Biochemist: Which surface of the target does this binder cover?

Structural biologist: The target is a DUF5615 domain-containing protein from Methanomicrobia. The binder, a 93-residue minibinder, lays helices across a short target helix and its neighbouring loops, while its N-terminal loop runs along the target's last strand. Every structure and binding verdict here is computed, not measured.

Biochemist: The target sequence is: MRIVIDENVSYGVVERLRMKGHDVIPISELPARGISDEDVYALTVREQAVLVTRDYHFTNPIRFPAEKTAGIIYIRHGNLKSEEEIMLMENFLHEYDPEVFLGKLVTLYRDSVKIR

The starting binder is: NPNKYSIVPADDDSDPLNRIMRLMAKVYKTLKKIKDNQKNGKKVSSSDYKKYMKYLKKLIKAIAKALKNGELDGVEIMEVLDMLKTVIKLYLQ

The predicted pose of the binder on its target:
Amino acid sequence: MRIVIDENVSYGVVERLRMKGHDVIPISELPARGISDEDVYALTVREQAVLVTRDYHFTNPIRFPAEKTAGIIYIRHGNLKSEEEIMLMENFLHEYDPEVFLGKLVTLYRDSVKIR
Amino acid sequence: NPNKYSIVPADDDSDPLNRIMRLMAKVYKTLKKIKDNQKNGKKVSSSDYKKYMKYLKKLIKAIAKALKNGELDGVEIMEVLDMLKTVIKLYLQ
């Protein structure tokens, strides 16, 4: 699965998802700096990827329609440790086939998942 | 419980945030039609203005109800405010 990882997500998520065989595109490894939310979204759409982010602005369906992507995964956690973030992402991708969240907004809470 | 989840269909109005998001999209769409017509020197029809006002009234009512009933948490309120900011930016163009 192709996955764009926003700068605000732990790099350990990038490493773990690559180990699982995903095609991971971390924003932090791109040559440009000062990449806007619009640029991140445009890349996600161009690559037909899943976006993983901790930035709640990507929940705005007017600016960032999830239906043009393979899905938007918003990690909603205030004080999540890196190890907890990694486990949350691995567990979600293990439990849910891509078809369930294709083109949808996923909000990952500590104890629950919402798919819109 | 890490296995607890819900799936909210796009047309499910029983979820307060989903109803607000859907109404917000309708307000934006109707306002954008009005703004595009004004920018292009076209007439803004009474029908288009009435649709915009109808959805705006429904949106305000849905937000007020959700806030009164404590149905939005702090993060969800920020999400609603970000969507409102998007609509307001369009209005001010």

Binder V75, in helix 3, rests against target R76. By your best estimate, does V75->E strengthen, weaken or preserve binding?

Structural biologist: Strengthens, by this estimate. The glutamate forms a salt bridge with target R76 and a hydrogen bond with Y74, lying against both. Its longer reach may matter as much as its charge. This candidate becomes the incumbent, the design that further mutations build on.

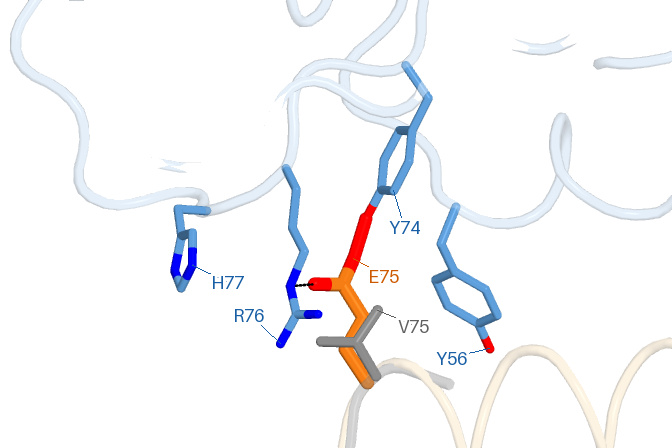
V75->E near target Y74 and R76, with the old side chain gray, the new one orange and target residues blue. Only one of the repeated predictions is pictured each time, with dashes for its possible hydrogen bonds; the text follows the consensus of the predictions, so the two can differ.

Biochemist: Binder A25, in helix 1, has no steady target contact. Would A25->K bind more weakly than the incumbent, or more strongly?

Structural biologist: More strongly, the prediction says, so it is carried forward. The lysine reaches target P61, and outgrowing alanine may be what helps. Elsewhere, binder V8 gains a backbone hydrogen bond with target I115, and binder A10 leaves target R116.

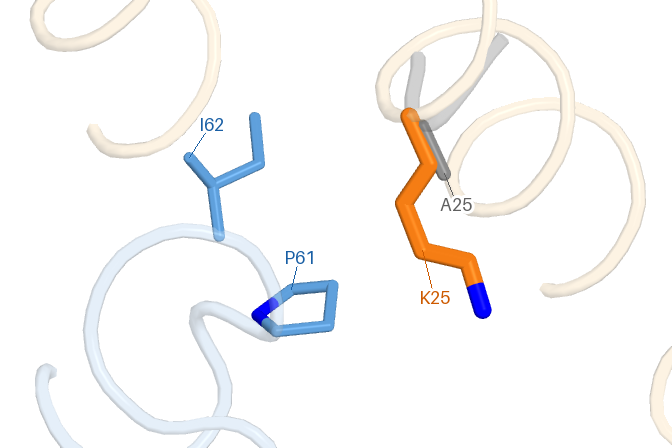
A25->K beside target P61 and I62.

Biochemist: Binder K4, in the N-terminal loop, grazes target D111, S112 and V113, and binder M21, in helix 1, sits on target P61. In the model, does K4->R + M21->L tighten or loosen the complex?

Structural biologist: It loosens the modelled complex, and the incumbent stays. The arginine only brushes target D111, the leucine still meets P61, and binder E76 gains a salt bridge with target K114. Branched leucine may fit less well than flexible methionine, but either mutation could be responsible.

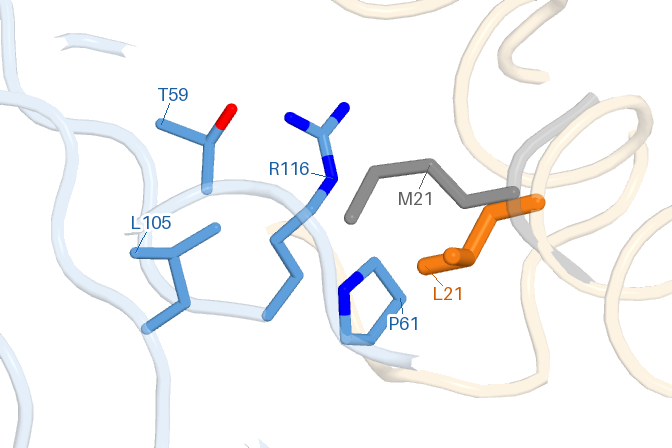
M21->L among target T59, P61, L105 and R116.

Biochemist: In that loop, binder S6 hydrogen-bonds to the backbone of target V113 and I115. True or false: changing it along with the lightly touching K4, as K4->E + S6->D, would boost affinity.

Structural biologist: False; predicted affinity stays about level, so neither is kept. The glutamate skims target D111 and S112, and the aspartate retains only the backbone bond to V113. Pairing through the main chain probably leaves some freedom in the side chains.

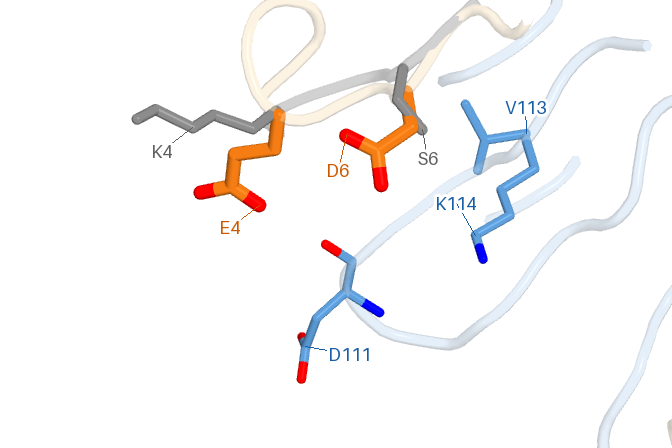
K4->E + S6->D alongside target D111, V113 and K114.

Biochemist: Binder N3, in the loop, has no lasting contact, while L17, in helix 1, leans on target R116. What is your estimate for N3->E + L17->S?

Structural biologist: It weakens binding, by this estimate. The glutamate finds no partner, and the serine hydrogen-bonds to target R116. Binder D15 loses its salt bridge to that arginine, binder V8 loses its bond to target I115, and binder Y5 shifts from target Y96 to L88. Serine may be too short to support the arginine, though its effect isn't isolated.

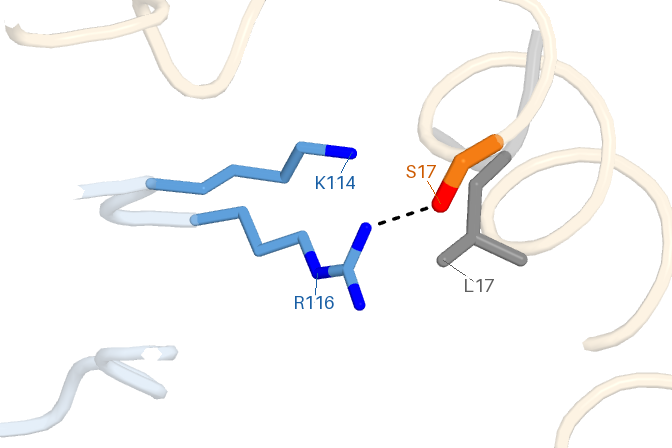
L17->S near target K114 and R116.

Biochemist: Would K4->N + E75->I bind more weakly or more strongly? It replaces the glancing lysine and the glutamate that meets target Y74 and R76.

Structural biologist: Probably neither; the prediction is roughly equal, and the incumbent stands. The asparagine grazes target D111, the isoleucine rests on R76, and binder D82 gains a salt bridge with target R63. That suggests charge isn't essential at binder position 75.

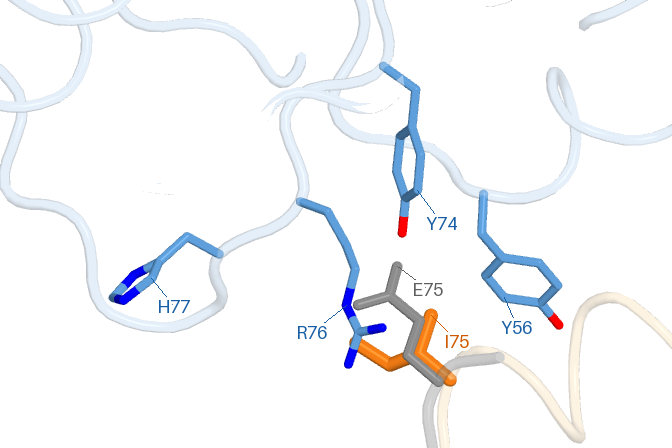
E75->I beside target Y56, Y74 and R76.

Biochemist: Binder D82, in helix 3, hydrogen-bonds to target N60, and binder N3 is free of the target. Does N3->D + D82->E tighten or loosen the modelled complex?

Structural biologist: The modelled complex loosens. Binder D3 stays free, while E82 touches target H57, has a backbone hydrogen bond with N60 and pairs with R63. The binder's loop shifts toward target N91 and D111, losing contacts with Y96 and I115. The longer acid may displace the binder, but I can't separate the two mutations.

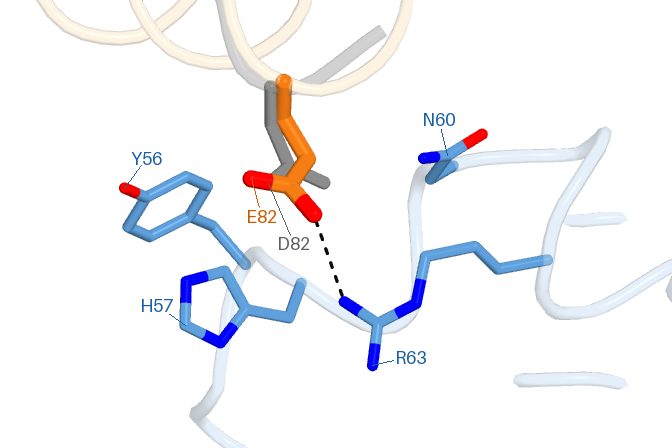
D82->E among target H57, N60 and R63.

Biochemist: Binder K25 lies against target P61. True or false: K25->T would raise affinity.

Structural biologist: False; computed affinity stays about level, and lysine remains. Threonine only skims target P61 and I62, so neither a positive charge nor close packing seems necessary here.

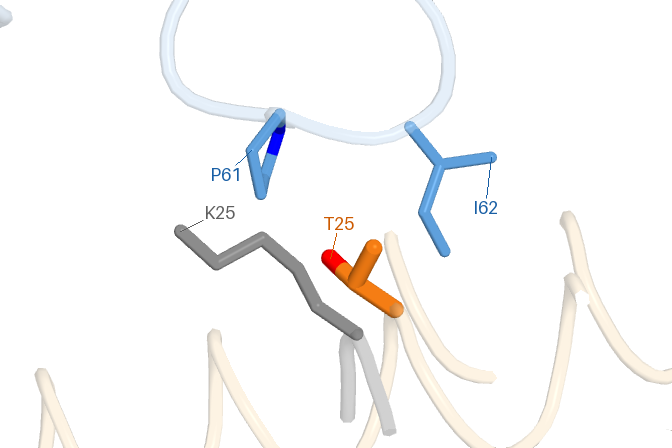
K25->T next to target P61 and I62.

Biochemist: Binder L17 and M21 cover target R116 and P61, respectively. Does L17->Q + M21->Q strengthen, weaken or preserve binding?

Structural biologist: Weakens, by this estimate. Binder Q21 still meets target P61, but Q17 hardly reaches target R116. Binder D82 gains its salt bridge to target R63, apparently without making up for it. Polar amides probably cover the proline ring and arginine stem less well, though either could carry the loss.

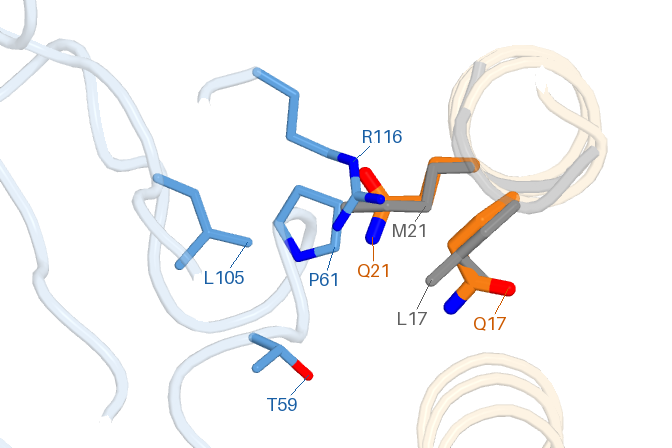
L17->Q + M21->Q facing target P61 and R116.

Biochemist: In the loop, binder S6 pairs with the target strand and I7 rests on target I115. Would S6->A + I7->V be weaker or stronger?

Structural biologist: Roughly equal, as predicted, so it is set aside. The alanine keeps the backbone bond to target V113, and the valine touches Y96 and I115. The serine hydroxyl looks dispensable.

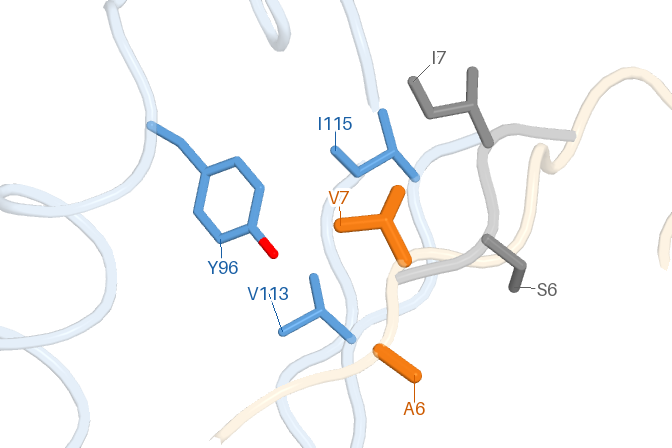
S6->A + I7->V near target Y96, V113 and I115, with the old binder laid onto the new pose.

Biochemist: Binder E79, in helix 3, sits against target T59. In the model, does E79->Q tighten or loosen things?

Structural biologist: Neither; modelled binding is essentially unchanged, and glutamate stays. Glutamine is similar in length and makes the same contact, which suggests that shape counts for more than charge there.

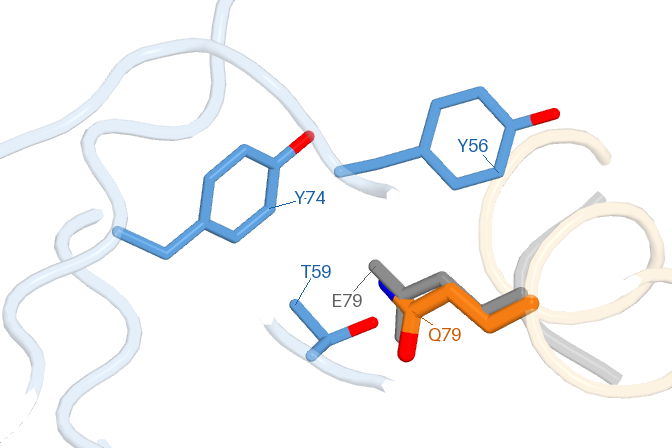
E79->Q among target Y56, T59 and Y74.

Biochemist: Binder Y5, in the loop, nestles against target Y96 and V113. True or false: Y5->F would boost affinity.

Structural biologist: False; expected affinity is about the same, so tyrosine remains. Phenylalanine keeps both contacts, implying that the ring does the work without the hydroxyl.

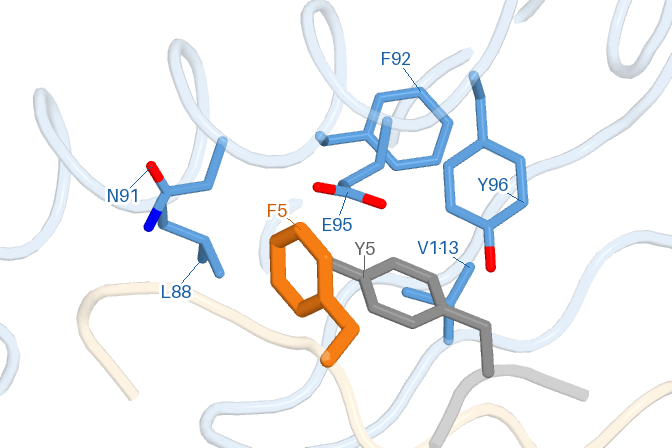
Y5->F near target Y96 and V113, with the old binder superimposed on the new pose.

Biochemist: Binder M83, in helix 3, covers target N60 and P61, and binder L17 supports target R116. What do you estimate for L17->V + M83->R?

Structural biologist: It weakens binding greatly, by this estimate. No reliable bound arrangement emerges, so I can't describe new contacts. Forcing a charge into methionine's snug site is a plausible cause, but the shorter valine may contribute too.

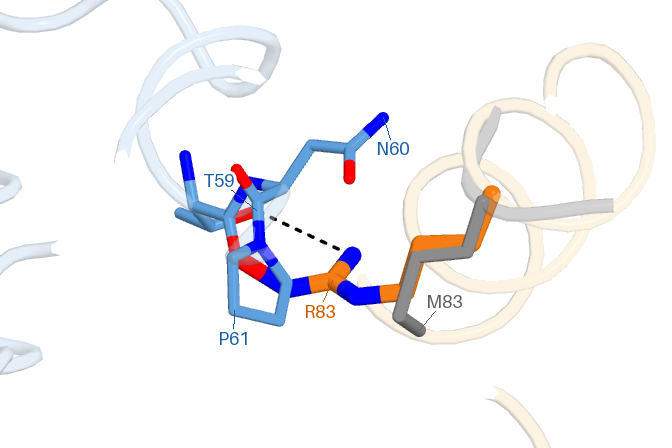
M83->R by target T59, N60 and P61.

Biochemist: Binder D15, in the loop before helix 1, forms a salt bridge with target R116. Would D15->W bind more weakly or more strongly?

Structural biologist: More weakly, the model suggests. Tryptophan lies against target K114 and R116, and binder D82 pairs with target R63. Those gains apparently don't replace a negative charge beside target R116.

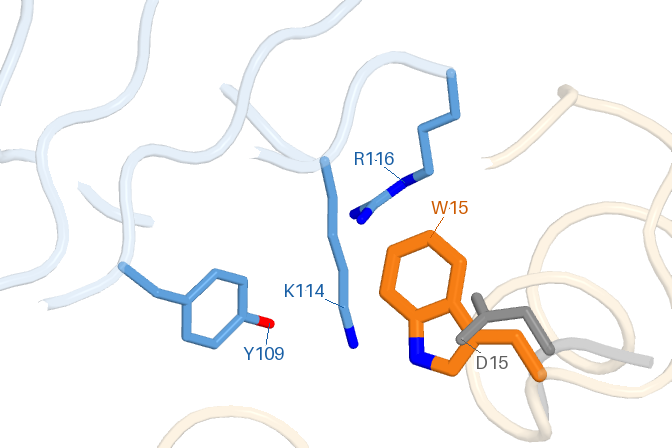
D15->W near target Y109, K114 and R116.

Biochemist: Binder Y28, in helix 1, presses on target I62. Does Y28->L tighten or loosen the complex?

Structural biologist: It loosens the modelled complex a great deal. Leucine still touches target I62, and the binder's loop even adds contacts with target L88, I115 and R116, so the contacts alone don't explain it. Perhaps the broad aromatic ring covers the isoleucine in a way leucine cannot.

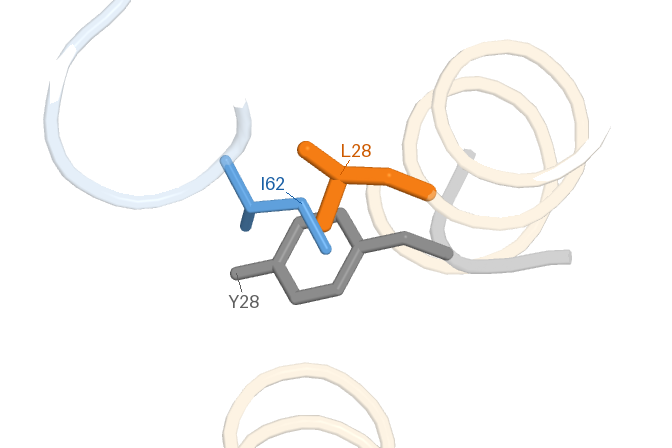
Y28->L against target I62.

Biochemist: Back to binder K25, on target P61. True or false: K25->Q would improve affinity.

Structural biologist: False; predicted affinity holds about level, and the incumbent stays. Glutamine also rests on target P61, while binder D82 picks up target R63. Again, the lysine's charge seems optional.

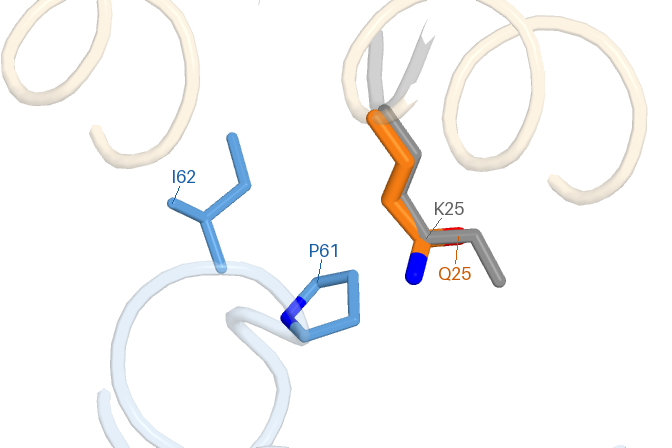
K25->Q beside target P61 and I62.

Biochemist: Does L17->K strengthen, weaken or preserve binding, given that the leucine lies against target R116?

Structural biologist: Preserves it, by this estimate, without displacing the incumbent. Lysine lies along target R116 despite bringing like charges close. Its long hydrocarbon stem probably stands in for leucine, which would fit the poorer candidates carrying serine, valine or glutamine there.

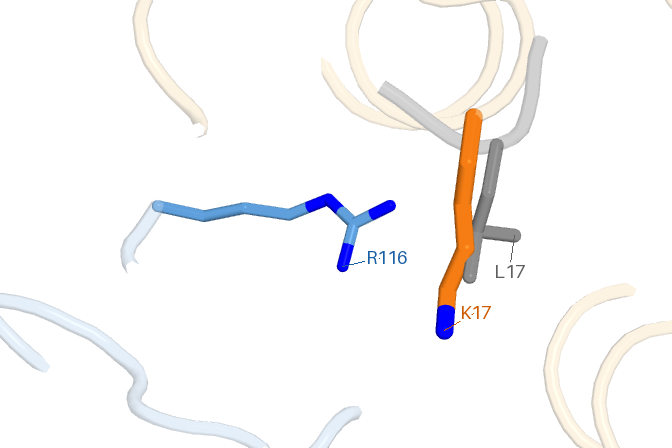
L17->K alongside target R116.

Biochemist: Binder I7 contacts target I115, and binder N18, in helix 1, just brushes target R116. Would I7->A + N18->F be weaker or stronger?

Structural biologist: Stronger, by prediction, and it becomes the incumbent. The phenylalanine settles against target R116, while the alanine only grazes V100. Binder V8 loses its backbone bond to target I115, and binder E75 no longer presses against target Y74. An aromatic face suits arginine and may outweigh those losses, but neither mutation is tested alone.

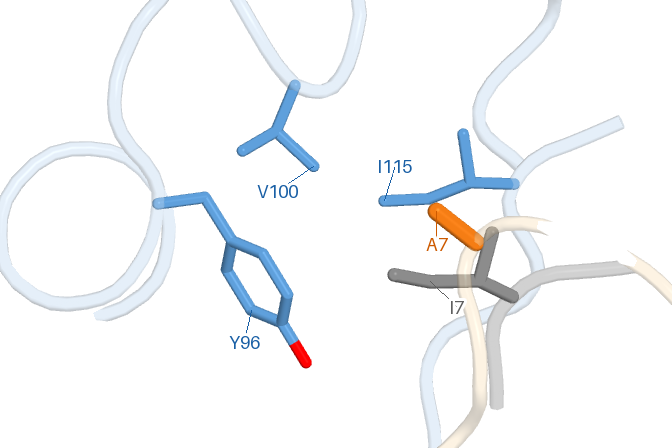
I7->A near target Y96, V100 and I115.

Biochemist: Binder D73, in the loop before helix 3, forms a salt bridge with target R76, and binder E79 now touches target Y56 and T59. Does D73->N + E79->D tighten or loosen the complex?

Structural biologist: It loosens the modelled complex sharply. The asparagine has no steady contact, the aspartate leaves target Y56 and T59 to pair with R76, and binder E75 loses its hydrogen bond to target Y74. The lost charge, the shorter side chain or both could be the cause.

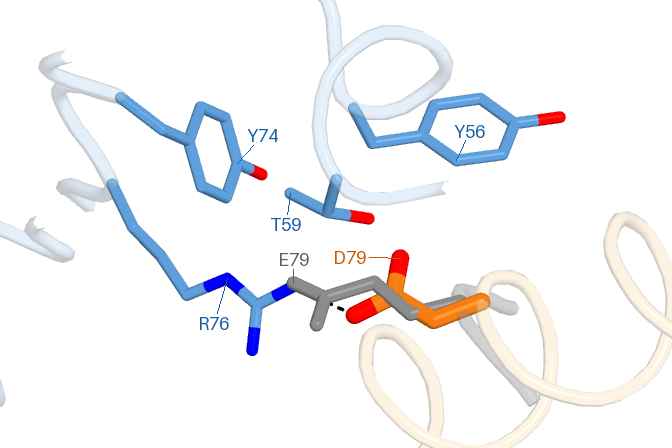
E79->D among target Y56, T59, Y74 and R76.

Biochemist: Which design comes out best overall?

Structural biologist: The one carrying I7->A + N18->F + A25->K + V75->E. It is predicted to bind far better than the start, with a confidently modelled interface. Its sequence is: NPNKYSAVPADDDSDPLFRIMRLMKKVYKTLKKIKDNQKNGKKVSSSDYKKYMKYLKKLIKAIAKALKNGELDGEEIMEVLDMLKTVIKLYLQ

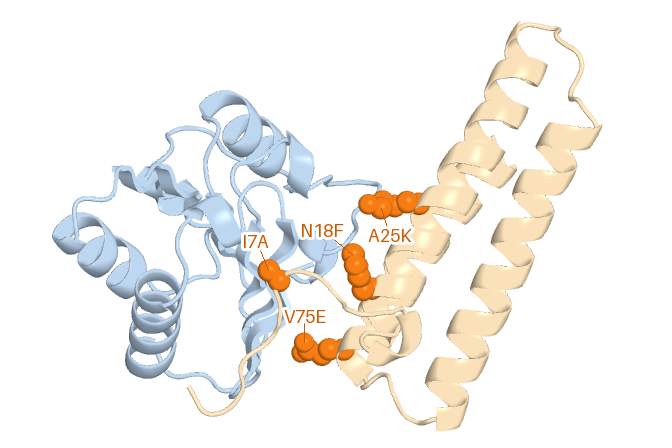
The whole final complex, with the target pale blue, the binder pale orange and side chains that differ from the start as orange spheres.

Biochemist: So what does this target want from a binder?

Structural biologist: The predictions favor covering three patches. Around target R116, they favor an acid at binder position 15, a long aliphatic stretch at 17 and probably an aromatic ring at 18. Over target N60, P61 and I62, they favor keeping binder M21, M83 and especially Y28, with D82 and T86 supplying hydrogen bonds and lysine, glutamine or threonine at 25. Near target Y56, T59, Y74 and R76, they favor binder D73, glutamate or perhaps isoleucine at 75, and glutamate or glutamine at 79. Binder positions 4 to 7 appear more forgiving.

The clearest things to avoid are trading the binder's ring at 28 for leucine and its acid at 15 for tryptophan. With less certainty, because those mutations come in pairs, the predictions also disfavor short or amide side chains at 17, replacing methionine at 21, arginine at 83, a longer acid at 82, and neutralizing 73 while shortening 79.